# Substitutions in a nanobody against a DUF2249 domain protein

The target is a DUF2249 domain-containing protein from Eubacteriales.

Target sequence: MSYENWKGKAQWFQTMDVRHIQGSFFEGLKKRAEALEVGEGLHIIQTFEPHPLYAVMEGLGYEHHTEQRGEAEFHVWFCRVEKKEGDSSAPFKPLALLNYPMIKVSASVR

Starting nanobody, numbered sequentially along the chain: DVQLQESGGGLVQAGGSLRLSCAASGSIDDYYQVGWWRQAPGKEREFVARIRKDGSTTLADSVKGRFTISIDSAENTLALQMNRLKPEDTAVYYCFANLFDNYWGQGTQVTVSS

Co-folded model of the target and the binder:
């Protein structure tokens, strides 16, 4: 599926501007994403391109489209394009296994 | 949840320098990105600088060439070196870290006098 197939719906997605949230919002976002039907979606505004979130949402059957609108303003639309059978969450690799090296990468993996 | 604590703020004359530090209770190597924001009186928070997990950095245009962001992995600290400070740099500076959720420090005041 591509963004072109659902971009007409994206203007109606619920917007969650998480740039200013102190504390935890991720579990609430994930529960909302688990509850949406195919063709429904979310619009997230974040200070960075949230690659870790892409993996989680893909595991829940979502495609995404991202637009950078400023140095620290990223708009991400997630559209659910399928429901994954029997699994309410995507596998997520620990941070140390993500393919994004740091200045000095620890080999500690749980 | 990570605890972030800034230090190094203060009063400095225009043209001067300050070095901010941010100590983290957990390993900063575990985050997708770490960095700095600032908020001047009566204004919205403004992005200053970040380092991503891949080592790449981004600085706001208003601070490029004057500010440098770095990580000391051995000390588990994030630093912001601020040179050639201007009165416009006066703000509370917040350390931040992100993976899924946002984590913010308490902020440290930087005041640049003319």
């Amino acid at each position: 599926m591509s963004y072109e197939n659902w971009k007409g719906k994206a203007q109606w997605f619920q917007t969650m501007d998480v740039r200013h949230i102190q504390g935890s919002f991720f579990e609430g976002l994930k529960k909302r994403a688990e509850a949406l039907e195919v063709g429904e979606g979310l619009h997230i505004i974040q200070t960075f391109e949230p690659h870790p979130l892409y993996a989680v949402m893909e595991g829940l059957g979502y495609e995404h489209h991202t637009e950078q609108r400023g140095e620290a303003e990223f708009h991400v639309w997630f559209c659910r394009v399928e429901k994954k059978e029997g699994d309410s969450s995507a596998p997520f690799k620990p941070l140390a296994l993500l393919n994004y090296p740091m200045i000095k990468v620890s080999a500690s993996v749980r | 949840d990570v605890q972030l604590q800034e230090s190094g703020g203060g009063l400095v004359q225009a043209g001067g320098s300050l070095r901010l530090s941010c100590a983290a209770s957990g390993s900063i190597d575990d985050y997708y990105q770490v960095g700095w924001w600032r908020q001047a009186p009566g204004k919205e928070r403004e992005f200053v600088a970040r380092i991503r997990k891949d080592g790449s950095t981004t600085l706001a245009d208003s601070v490029k060439g004057r500010f440098t962001i770095s990580i000391d992995s051995a000390e588990n600290t994030l630093a912001l070196q601020m040179n050639r400070l201007k009165p416009e740099d006066t703000a509370v500076y917040y350390c931040f870290a992100n993976l899924f959720d946002n984590y913010w420090g308490q902020g440290t005041q930087v005041t640049v006098s003319s």

All structures and binding effects described here are computed predictions, not measurements.

## Y32F

Y32F, in CDR1, makes the modelled interaction weaker. The tyrosine lies against target F48, H51 and P52 and hydrogen-bonds to H51. Phenylalanine lacks the hydroxyl, which may explain the loss, but this mutant cannot be placed reliably. The starting sequence remains the working design.

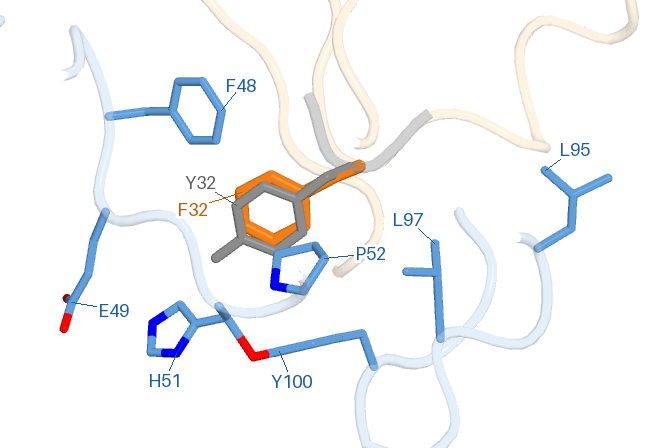
Y32F near target F48, H51 and P52, with the old side chain gray, the new one orange and target residues blue. Each close-up shows one of several predicted models, with close polar atoms joined by dashes; the discussion ignores those that don't recur across predictions.

## R52I

With R52I in CDR2, the modelled interaction gets stronger. The arginine only grazes target M102, and isoleucine makes no lasting contact. The nanobody shifts and its F100 leaves target F92, none of which explains the gain. R52I joins the working design.

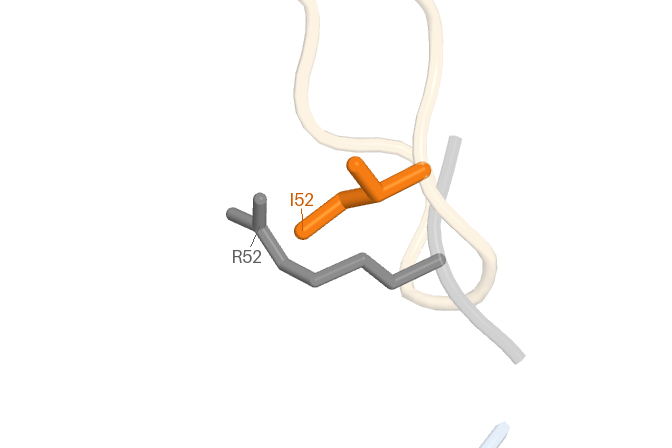
R52I, with no target residue close enough to draw.

## R50D

The CDR2 substitution R50D weakens the modelled interaction. Arginine hydrogen-bonds to the backbone of target T47 and E71, whereas aspartate is short and has no donor to offer, the likely reason both bonds disappear. Nanobody W37 also loses target A72. R50 stays.

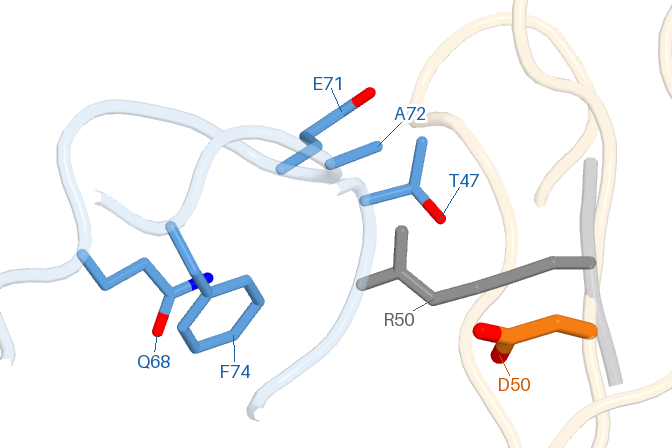
R50D near target T47, E71 and A72.

## Q33V

The modelled interaction becomes much stronger with Q33V in CDR1. Both side chains rest against target F48, but nanobody F96 now meets that ring too, and nanobody W104 gains a hydrogen bond to the backbone of target I21. A compact, nonpolar valine probably suits the aromatic surface and lets its neighbours settle closer. The working design is now Q33V/R52I.

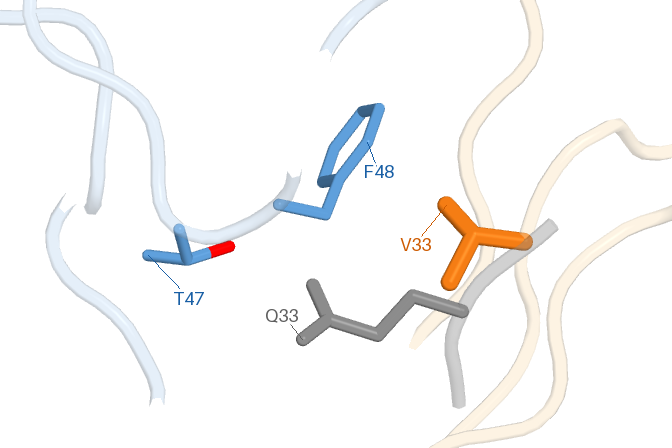
Q33V beside target T47 and F48.

## D29F

D29F, in CDR1, leaves the modelled interaction essentially unchanged. Aspartate merely brushes target M102, and although the nanobody shifts, phenylalanine finds no steady partner. A hydrophobic ring seems to add little without a surface to cover, and it is not kept.

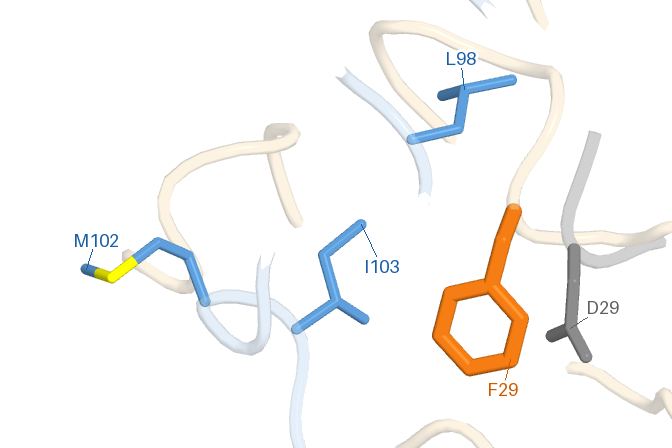
D29F near target L98, M102 and I103.

## F100T

F100T in CDR3 makes the modelled interaction much weaker. Phenylalanine sits among target F26, P52, V56 and F92, a hydrophobic patch that a small, polar threonine probably cannot fill. The mutant's placement is too uncertain to read new contacts from, and F100 is retained.

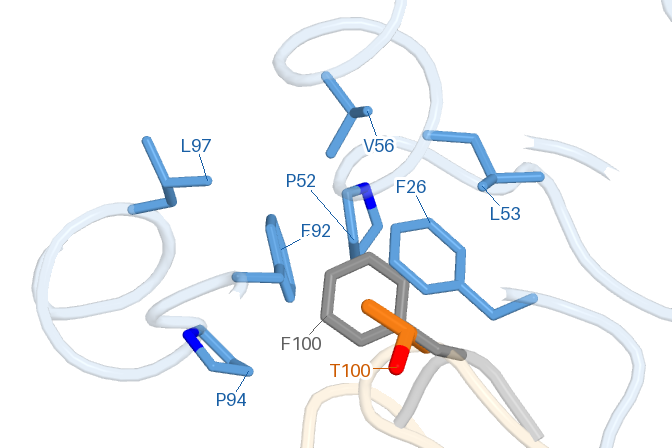
F100T among target F26, P52, V56 and F92.

## S56G

The modelled interaction holds about level with S56G in CDR2. Neither residue makes sustained contact with the target. The nanobody moves and its Y32 gains a hydrogen bond to the backbone of target E49, with no net benefit. The working design keeps serine.

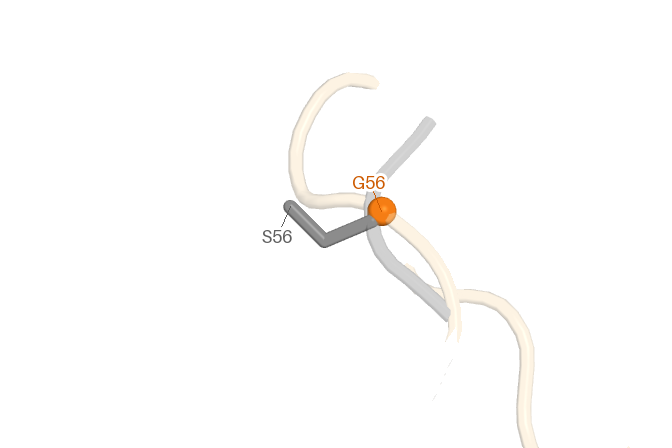
S56G, with the old binder laid onto the new pose and no target residue close enough to draw.

## N102V

N102V, in CDR3, greatly weakens the modelled interaction. Asparagine hydrogen-bonds to target Q46 and the backbone of V18 and I21, and leans on F25. Valine has no polar side-chain atoms and only skims I21. Nanobody L99 gains target P52, but the F96 and W104 contacts that came with Q33V vanish. The amide appears to anchor this loop, and it stays.

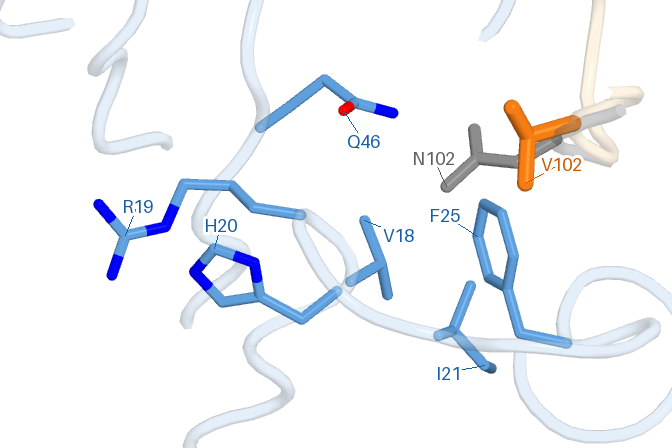
N102V near target V18, I21, F25 and Q46.

## F100Y

With F100Y, the modelled interaction gets weaker. Tyrosine keeps target F26, P52 and V56 and trades F92 for P94. The nanobody shifts: its Y32, R50 and D101 gain contacts, while its framework residues W37 and F47 lose some. The added hydroxyl may fit the nonpolar patch poorly, and the mutant is dropped.

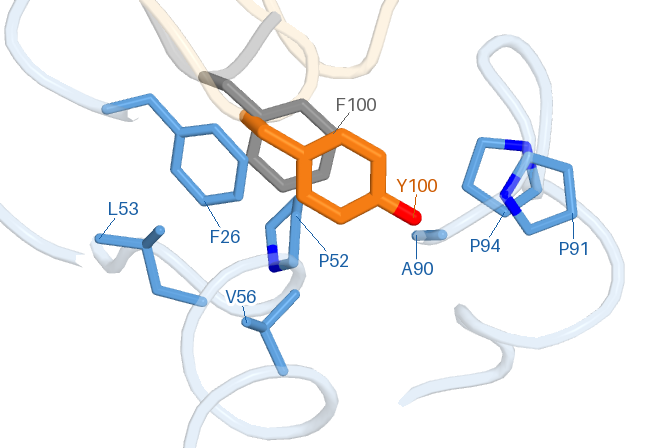
F100Y among target F26, P52, V56 and P94.

## D29N

D29N makes no appreciable difference to the modelled interaction. Removing the charge costs only the faint touch on target M102. Together with D29F, this suggests that position 29 contributes little, and the working design is unchanged.

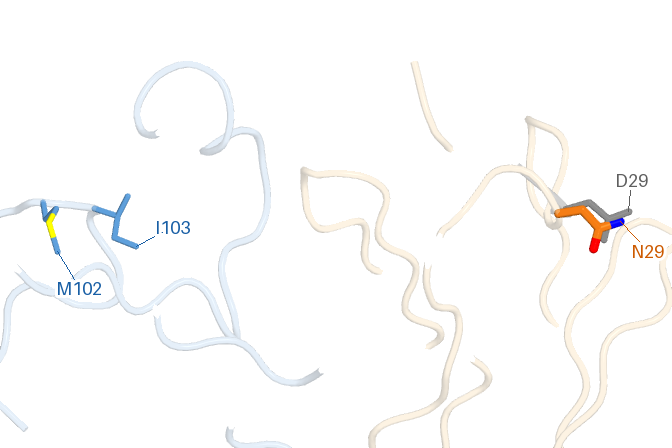
D29N near target M102 and I103.

## N102E

The modelled interaction is much weaker with N102E. Glutamate replaces the asparagine's network with hydrogen bonding to the backbone of target H20 alone. The nanobody shifts, and new contacts through its I71, L99 and W104 come with the loss, again, of the F96 contact and the W104 hydrogen bond. Polarity alone seems insufficient: the site probably needs a short group that both donates and accepts hydrogen bonds. N102 remains.

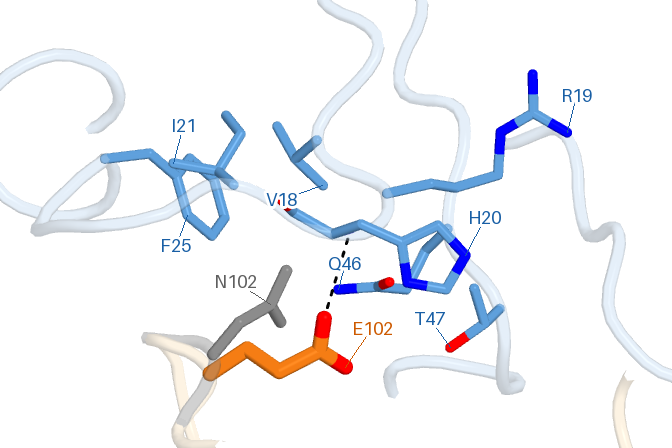
N102E near target V18, H20, I21 and Q46.

## F100L

F100L yields a weaker modelled interaction. Leucine still meets target F26, P52 and V56 but no longer reaches F92. It preserves the hydrophobic character, so the ring's size and flat shape probably matter as well. Phenylalanine is kept.

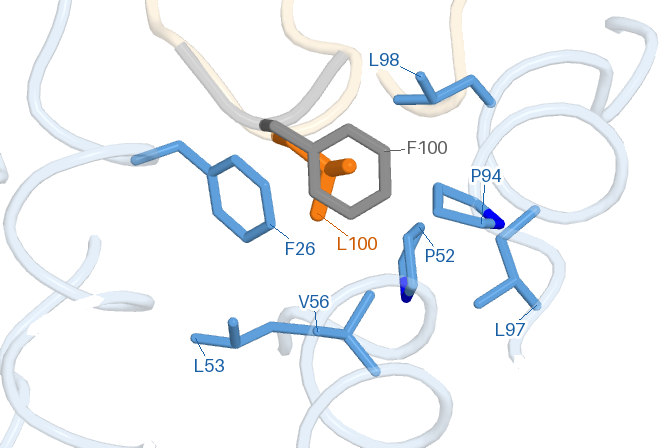
F100L among target F26, P52 and V56.

## R50G

R50G makes the modelled interaction far weaker. Glycine has no side chain to reach the backbone of target T47 and E71, and no dependable binding arrangement emerges. Since both an acidic and an uncharged replacement fare worse, losing the arginine itself is the likely cause. R50 stays.

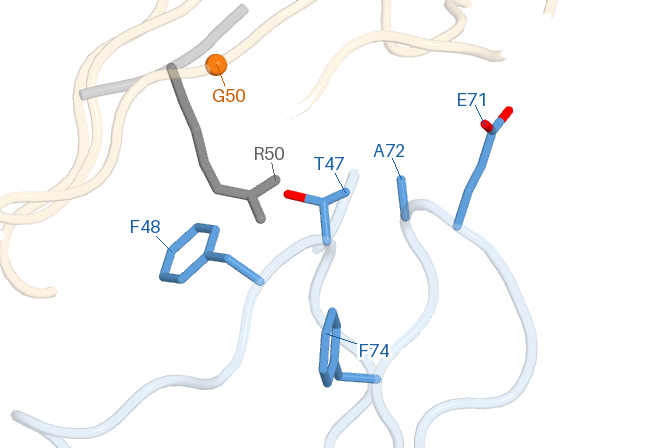
R50G near target T47, E71 and F74.

## N98A

N98A, in CDR3, strengthens the modelled interaction. Alanine, like asparagine, contacts target F48, while nanobody R50 now reaches target F74 and nanobody L99 meets target P52. As at position 33, exchanging an amide for a small nonpolar group may allow a closer fit around F48. The working design becomes Q33V/R52I/N98A.

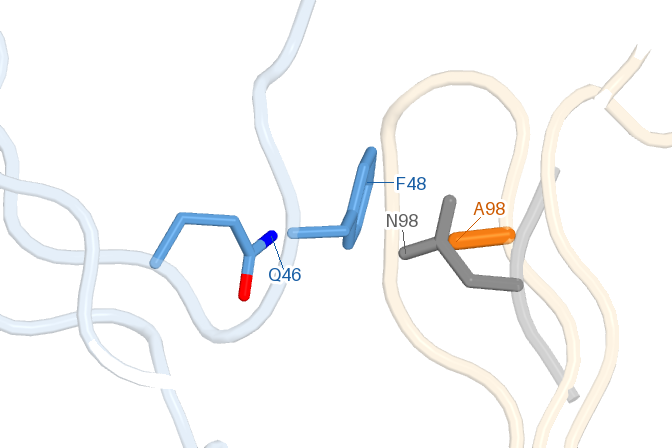
N98A beside target Q46 and F48.

## K53R

With K53R in CDR2, the modelled interaction stays about the same. Lysine only grazes target M102, whereas arginine lies against target L97, Y100 and M102 as the nanobody shifts. The wider contact brings no predicted advantage, so the substitution is not carried forward.

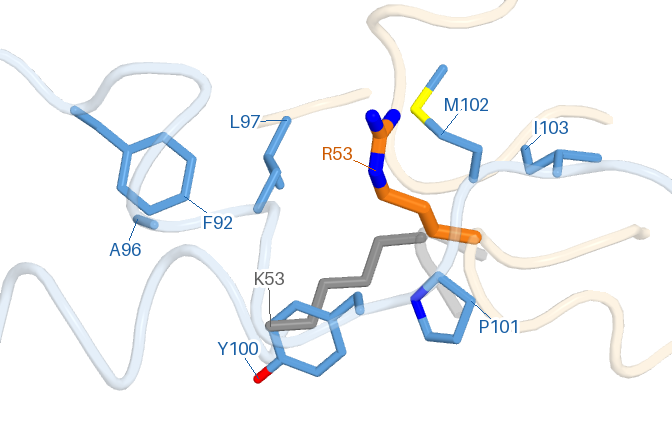
K53R near target L97, Y100 and M102.

## F100P

The modelled interaction gets much weaker with F100P. Phenylalanine here contacts target F26, P52, L53 and V56, and proline holds only F26 and L53. The nanobody shifts, bringing its D101 and N102 against target G23. Proline probably covers too little of the patch and may also distort the loop. F100 stays.

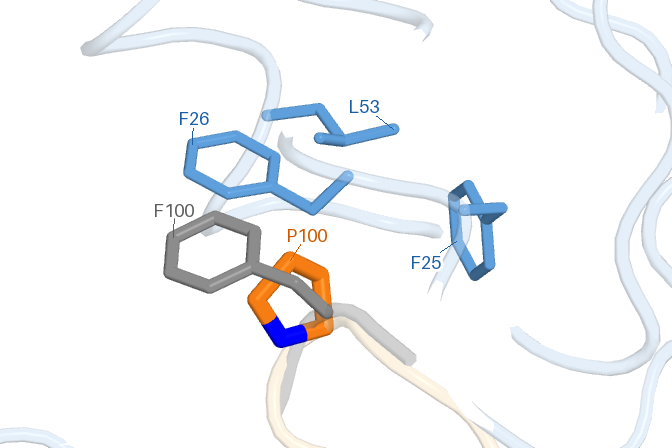
F100P near target F25, F26 and L53, with the old binder laid onto the new pose.

## The resulting design

The best design is Q33V/R52I/N98A. Its modelled interaction is much stronger than that of the starting nanobody, and its interface is predicted with confidence.

Final sequence: DVQLQESGGGLVQAGGSLRLSCAASGSIDDYYVVGWWRQAPGKEREFVARIIKDGSTTLADSVKGRFTISIDSAENTLALQMNRLKPEDTAVYYCFAALFDNYWGQGTQVTVSS

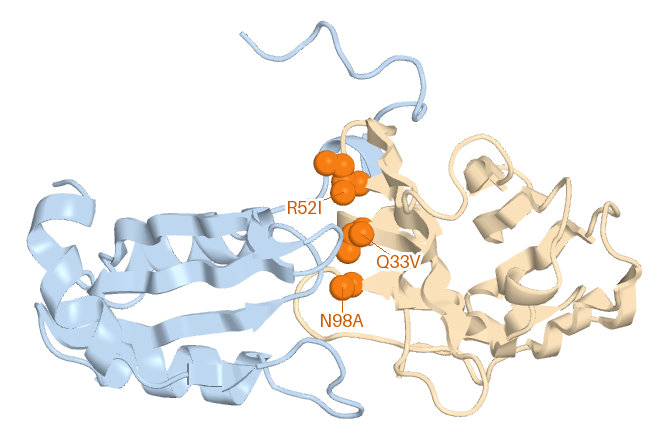
The whole final complex, with the target pale blue, the nanobody pale orange and the side chains that differ from the start as orange spheres.

## What this target wants from a binder

The predictions favor three anchors on the nanobody. Position 100 calls for phenylalanine against target F26, P52, L53 and V56, with smaller or more polar residues best avoided. Position 102 calls for asparagine, bonded to target Q46 and the V18 backbone, over a nonpolar or acidic residue. Position 50 calls for arginine, long enough to reach the backbone of target T47 and E71.

Around target F48, the predictions favor small nonpolar side chains at nanobody positions 33 and 98, alongside tyrosine at 32, although its hydrogen bond to target H51 is absent from the final model. Nanobody D101 bonds to target S24 and the backbone of F25 and F26, and nanobody W37 and F47 cover target A72, but these positions are untested.

At the margins, isoleucine is favored over arginine at nanobody position 52 for reasons the contacts do not reveal, while the substitutions tried at 29, 53 and 56 make little predicted difference.